Client: My target is serine acetyltransferase from Filimonas zeae, possibly just one domain.

Target sequence: MFFSLELPCTINIGPGLRIYHGIGLIVHEAVVIGKHCVLRQSTTIGNAKAGGGSPHIGDYVEVGCNVCIIGDVYVGNEVVIGAGSVIVKDIPSGVVVAGNPGRIIKTIKTL

Starting 67-residue minibinder: QLSLEEAFRKLDIRDYFSPDFKVKKVTFRKISKSGAKIAILKGDEGERYLLVLKKGNEYNFYPIEDQ

Where is the site?

Consultant: It spans loops and strands from target M1 to I23. The binder's fourth strand and tail pair with the backbone at target I19 and H21, while its sheet covers hydrophobic residues, including target F3. All structures and outcomes here are computed, with no affinity measurements behind them.

Client: Does Y16→F with E65→D gain or lose affinity against the start?

Consultant: It gains predicted affinity and becomes the incumbent, the design that further edits build on. Both loop positions keep their backbone hydrogen bonds. The shorter aspartate retains the salt bridge to target R18 and adds packing against it, which may help, though neither edit is tested alone.

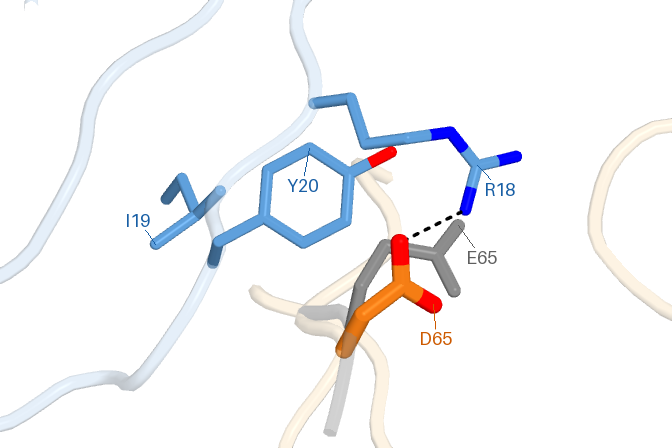
E65→D beside target R18, I19 and Y20, with the old side chain gray, the new orange and target residues blue. The close-ups each come from a single predicted structure, whose polar contacts are dashed; the description keeps to bonds found in a majority of the models.

Client: Should L51→F with D66→K go into affinity maturation?

Consultant: No; predicted binding falls sharply. In strand 3, phenylalanine presses more closely on target L7 and I19, while the tail lysine trades contact with target M1 for a backbone hydrogen bond to H21. Binder R29 and L53 also lose contacts, suggesting a disturbed fit.

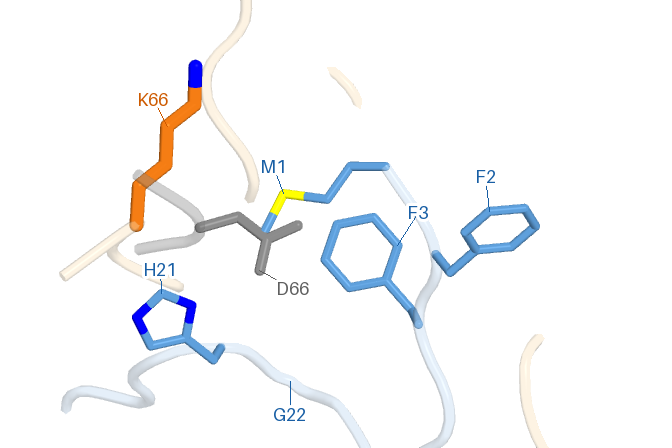
D66→K near target M1, F3 and H21.

Client: If built, would L53→F with I64→W beat the incumbent?

Consultant: Probably not; it is predicted to fall far short. Binder L53 rests on target C9, and I64 on target F3 and I19. Larger rings may not fit there, but the variant has no reliable pose to inspect.

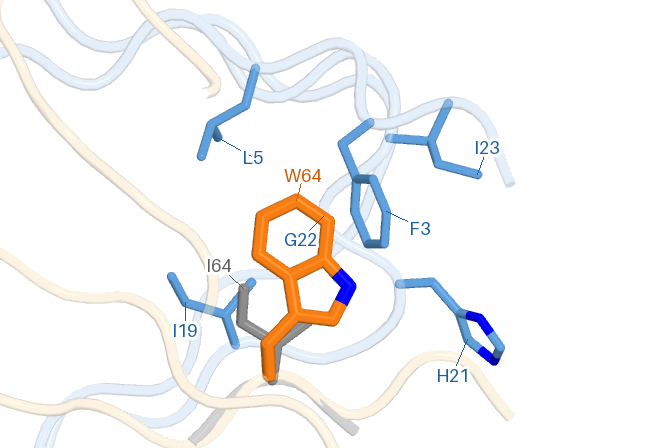
I64→W among target F3, L5 and I19.

Client: Does P63→T with D66→E gain or lose affinity?

Consultant: It gains greatly in the predictions, and both edits carry forward. Threonine supplies the backbone NH that proline lacks, and strand 4 adds a hydrogen bond to target L17. The longer glutamate reaches beyond target M1 to F3, and hydrogen-bonds to H21 and the G22 backbone. Binder Y62 also gains a bond to target I13. Either edit could be responsible.

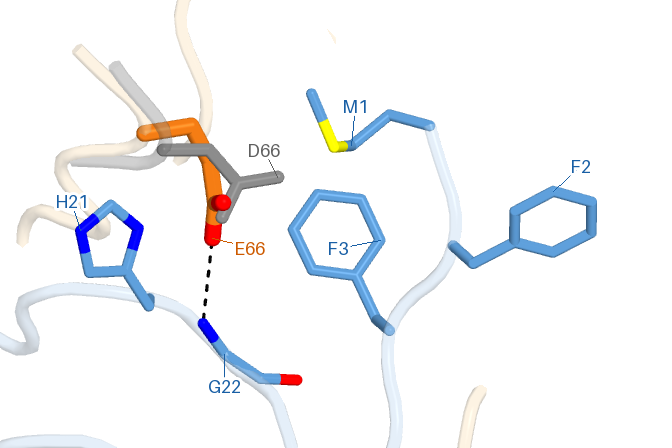
D66→E beside target M1, F3, H21 and G22.

Client: Should G35→D, D65→P and Q67→M go forward?

Consultant: No; they badly undermine modelled binding, leaving no trustworthy pose. Binder G35 and Q67 only graze the target, but D65 pairs with the backbone of target I19 and H21. Proline plausibly disrupts that pairing.

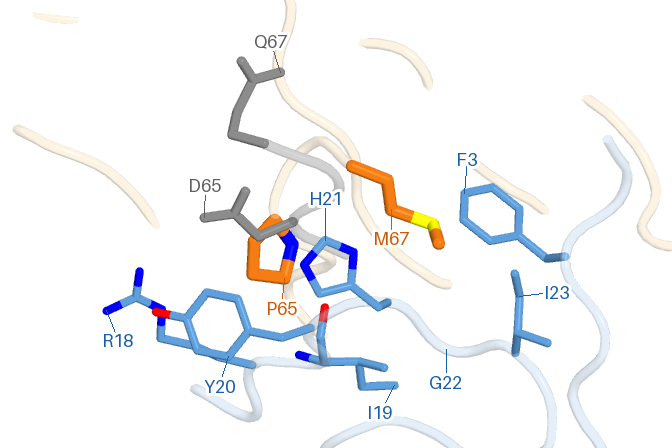
D65→P and Q67→M near target I19, Y20 and H21.

Client: Would a variant with K54→A, D65→E and E66→G beat the incumbent?

Consultant: Probably not; it is expected to fall short. Position 54 skims target C9 either way. Binder E65 adds a backbone bond to target G22 but loses the R18 salt bridge, and glycine gives up the hydrogen bonds and most packing at 66. Those losses may outweigh the gain.

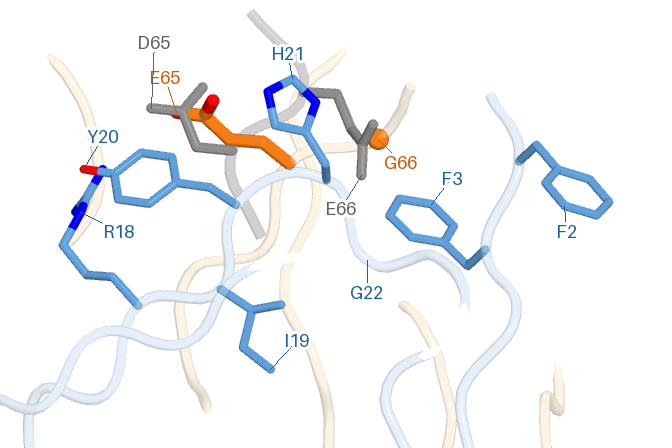
D65→E and E66→G near target F3, R18, H21 and G22.

Client: Does D65→T with E66→S gain or lose affinity?

Consultant: Neither; predicted affinity is about the same, so the incumbent stays. Threonine loses the salt bridge to target R18 but adds bonds to the H21 and G22 backbone. Serine keeps packing against target M1 and F3 while dropping glutamate's bond to G22. The exchanges appear to balance.

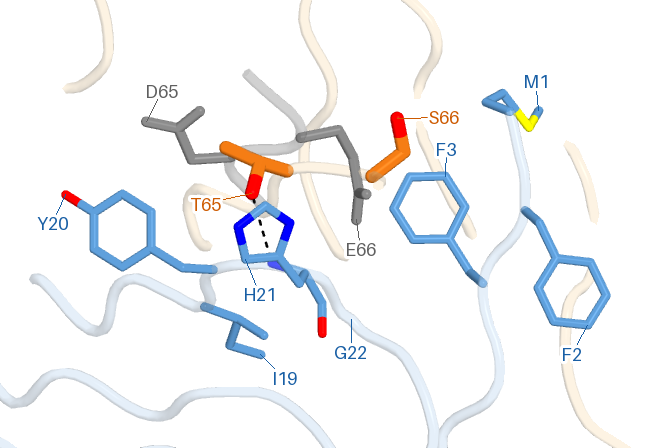
D65→T and E66→S beside target M1, F3, H21 and G22.

Client: Do K54→P, T63→K and E66→N belong in maturation?

Consultant: No; computed binding is much weaker. Lysine puts a positive charge beside target R18, and asparagine keeps only the contact with target M1. Proline touches target C9 but may distort strand 3, where binder L53 loses its own contact. All three are suspects.

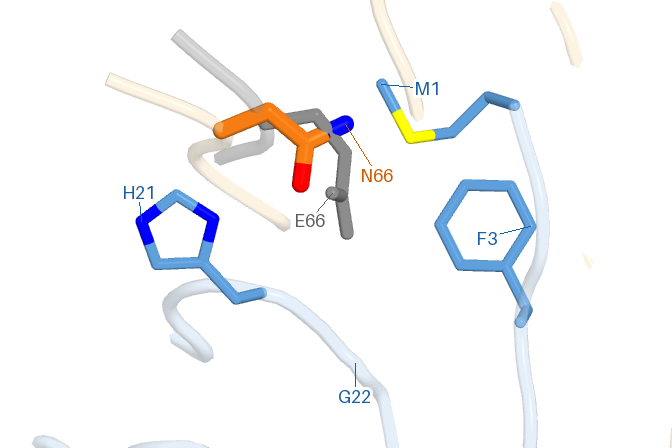
E66→N near target M1, F3 and H21.

Client: Would K30→Q with E66→S outperform the incumbent?

Consultant: Probably not; predicted binding is weaker. Position 30, in strand 1, makes no lasting target contact before or after. Serine here touches only target F3, so losing glutamate's bonds to target H21 and G22 is the likelier cause.

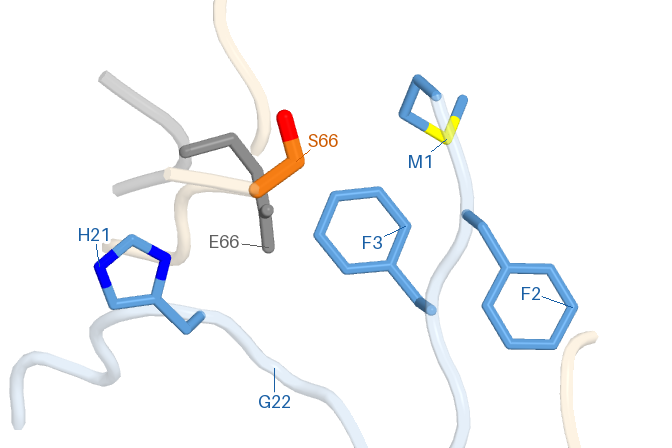
E66→S near target F3, H21 and G22.

Client: What happens to affinity with F16→Y, T63→K and E66→P?

Consultant: It drops steeply in the predictions. Binder position 16 loses its backbone bond to target R18, lysine again brings like charge near that arginine, and proline gives up contact with target F3 and G22. Their separate costs are unclear.

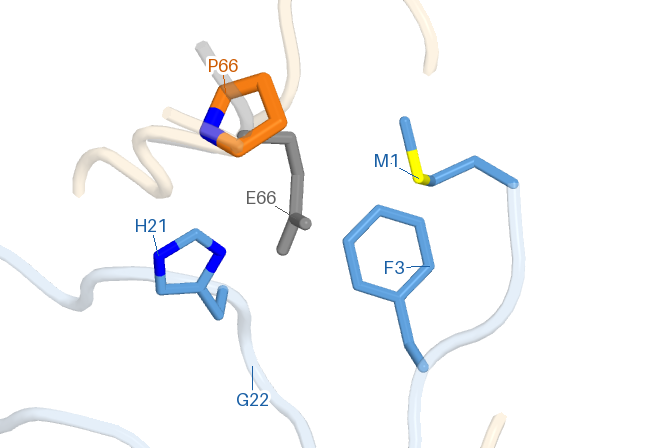
E66→P beside target M1, F3 and H21.

Client: Should R29→A, L51→F and Y62→I be included?

Consultant: No; predicted binding is far poorer, with no dependable placement. In the incumbent, R29 brushes target M1, L51 meets target L7, and Y62 covers target I13 and L17. Removing the tyrosine ring or crowding position 51 could spoil that hydrophobic fit.

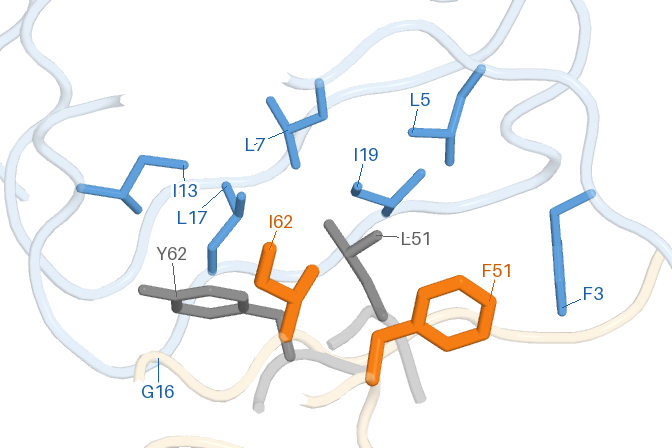
Y62→I and L51→F among target L7, I13, L17 and I19.

Client: Assuming S32→N with I64→R were built, would it win?

Consultant: Probably not; it is expected to trail badly, and its pose is uncertain. Binder S32, in a loop, has no stable target contact. Suspicion falls on arginine, which brings charge where isoleucine lies against hydrophobic target F3 and I19.

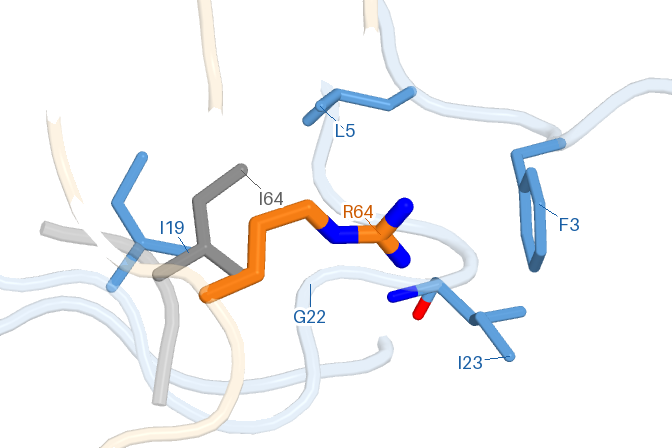
I64→R among target F3, L5 and I19.

Client: Does Y62→F with E66→W gain or lose affinity?

Consultant: It loses a great deal of modelled affinity. Phenylalanine still covers target I13 and L17 but lacks the hydroxyl that bonds to the I13 backbone. Tryptophan spreads over target F3 and H21 through I23 without glutamate's hydrogen bonds. Packing apparently fails to replace those polar contacts.

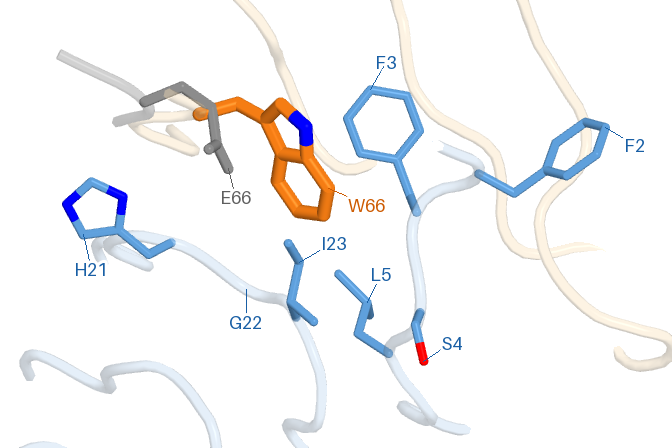
E66→W beside target F3, H21, G22 and I23.

Client: Should D44→E, T63→K and E66→D enter maturation?

Consultant: No; predicted binding suffers heavily. Loop position 44 has no consistent target contact either way. Lysine again sits near target R18, which loses its salt bridge to binder D65, and the shorter aspartate at 66 reaches only target M1. Repulsion and lost reach may both matter.

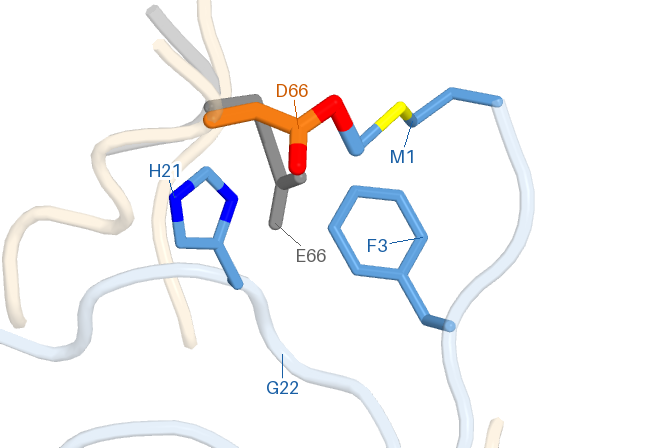
E66→D near target M1, F3 and H21.

Client: Would L51→F with Y62→D bind better than the incumbent?

Consultant: Probably not; it is predicted to be far weaker, with no credible pose. Aspartate replaces the ring covering target I13 and L17 with a small charged group. Phenylalanine, beside target L7, again appears in a losing variant, though never alone.

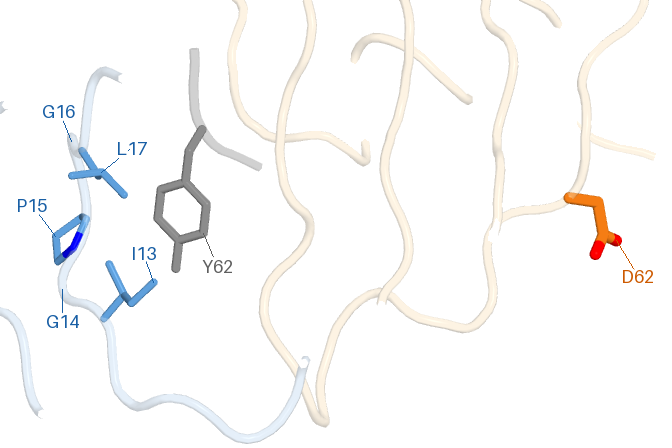
Y62→D, laid onto the earlier design's pose, near target I13 and L17.

Client: Do T63→W, D65→T and E66→S together gain or lose affinity?

Consultant: They gain predicted affinity, making this the incumbent. Tryptophan loses the backbone bond to target L17 but extends packing from R18 to I19 and Y20. Binder T65 bonds to the backbone of target I19, H21 and G22, and S66 touches target M1 and F3. Those two edits were about neutral as a pair, so tryptophan's broad ring probably supplies the gain in this setting.

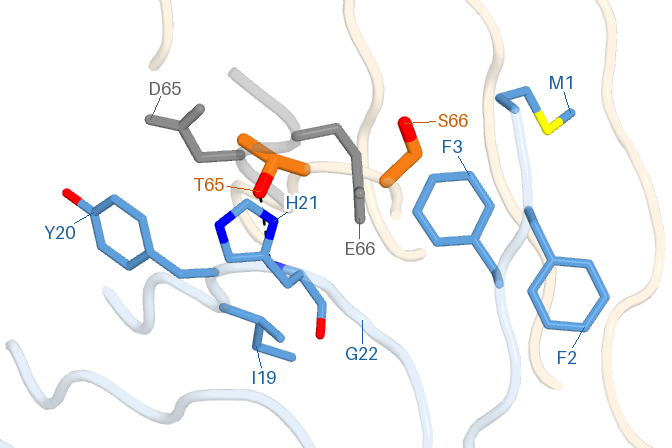
D65→T and E66→S beside target M1, F3, I19 and H21.

Client: Should W63→I with T65→E go forward?

Consultant: No; computed binding weakens greatly. Isoleucine restores the bond to target L17 but packs only against R18, and glutamate loses the bond to target G22. Binder R29 and I40 also release target M1. Both edits may contribute.

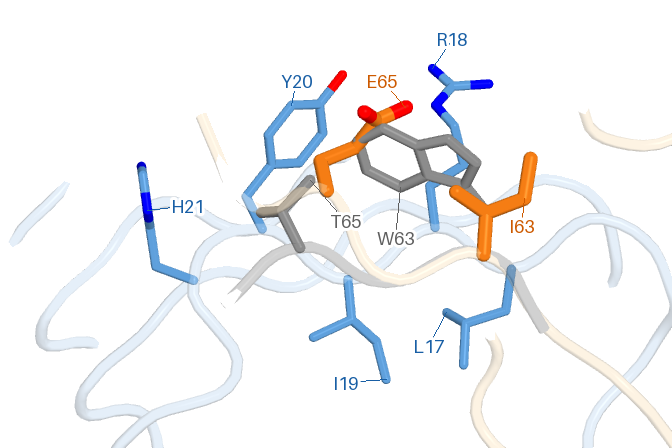
T65→E and W63→I near target R18, I19, Y20 and H21.

Client: Which design is best overall?

Consultant: The one carrying Y16→F, P63→W, E65→T and D66→S relative to the start. It is predicted to bind far better than the original, with a confidently modelled interface.

Its sequence: QLSLEEAFRKLDIRDFFSPDFKVKKVTFRKISKSGAKIAILKGDEGERYLLVLKKGNEYNFYWITSQ

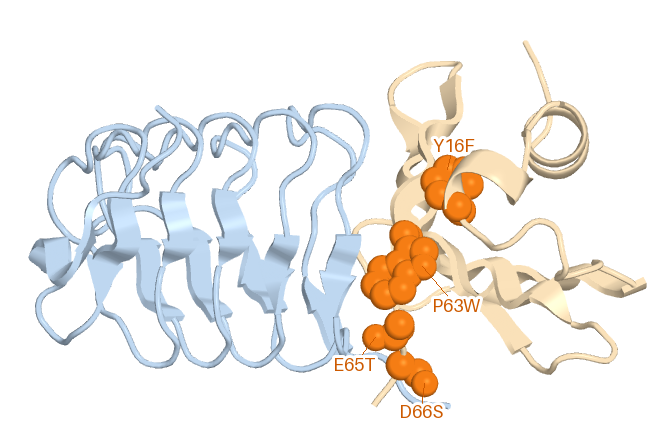
The final complex, with the target pale blue, the binder pale orange and side chains differing from the start as orange spheres.

Client: What does this target want from a binder?

Consultant: The predictions favor a strand and tail, at binder positions 62 to 66, that pair with the backbone of target I19, H21 and G22. They favor tyrosine at 62 over target I13 and L17, tryptophan at 63 across target R18 to Y20, and isoleucine at 64 against target F3 and I19.

Positions 65 and 66 are best chosen as a hydrogen-bonding pair. Threonine with serine and aspartate with glutamate fare similarly, so the salt bridge to target R18 appears optional. Binder I31, I38, Y49 and L53 provide hydrophobic support around target M1, F3, L5 and C9.

The predictions discourage lysine at 63, great bulk or charge at 64, proline at 65, phenylalanine at 51 and replacing tyrosine at 62, although each warning comes from variants with several edits.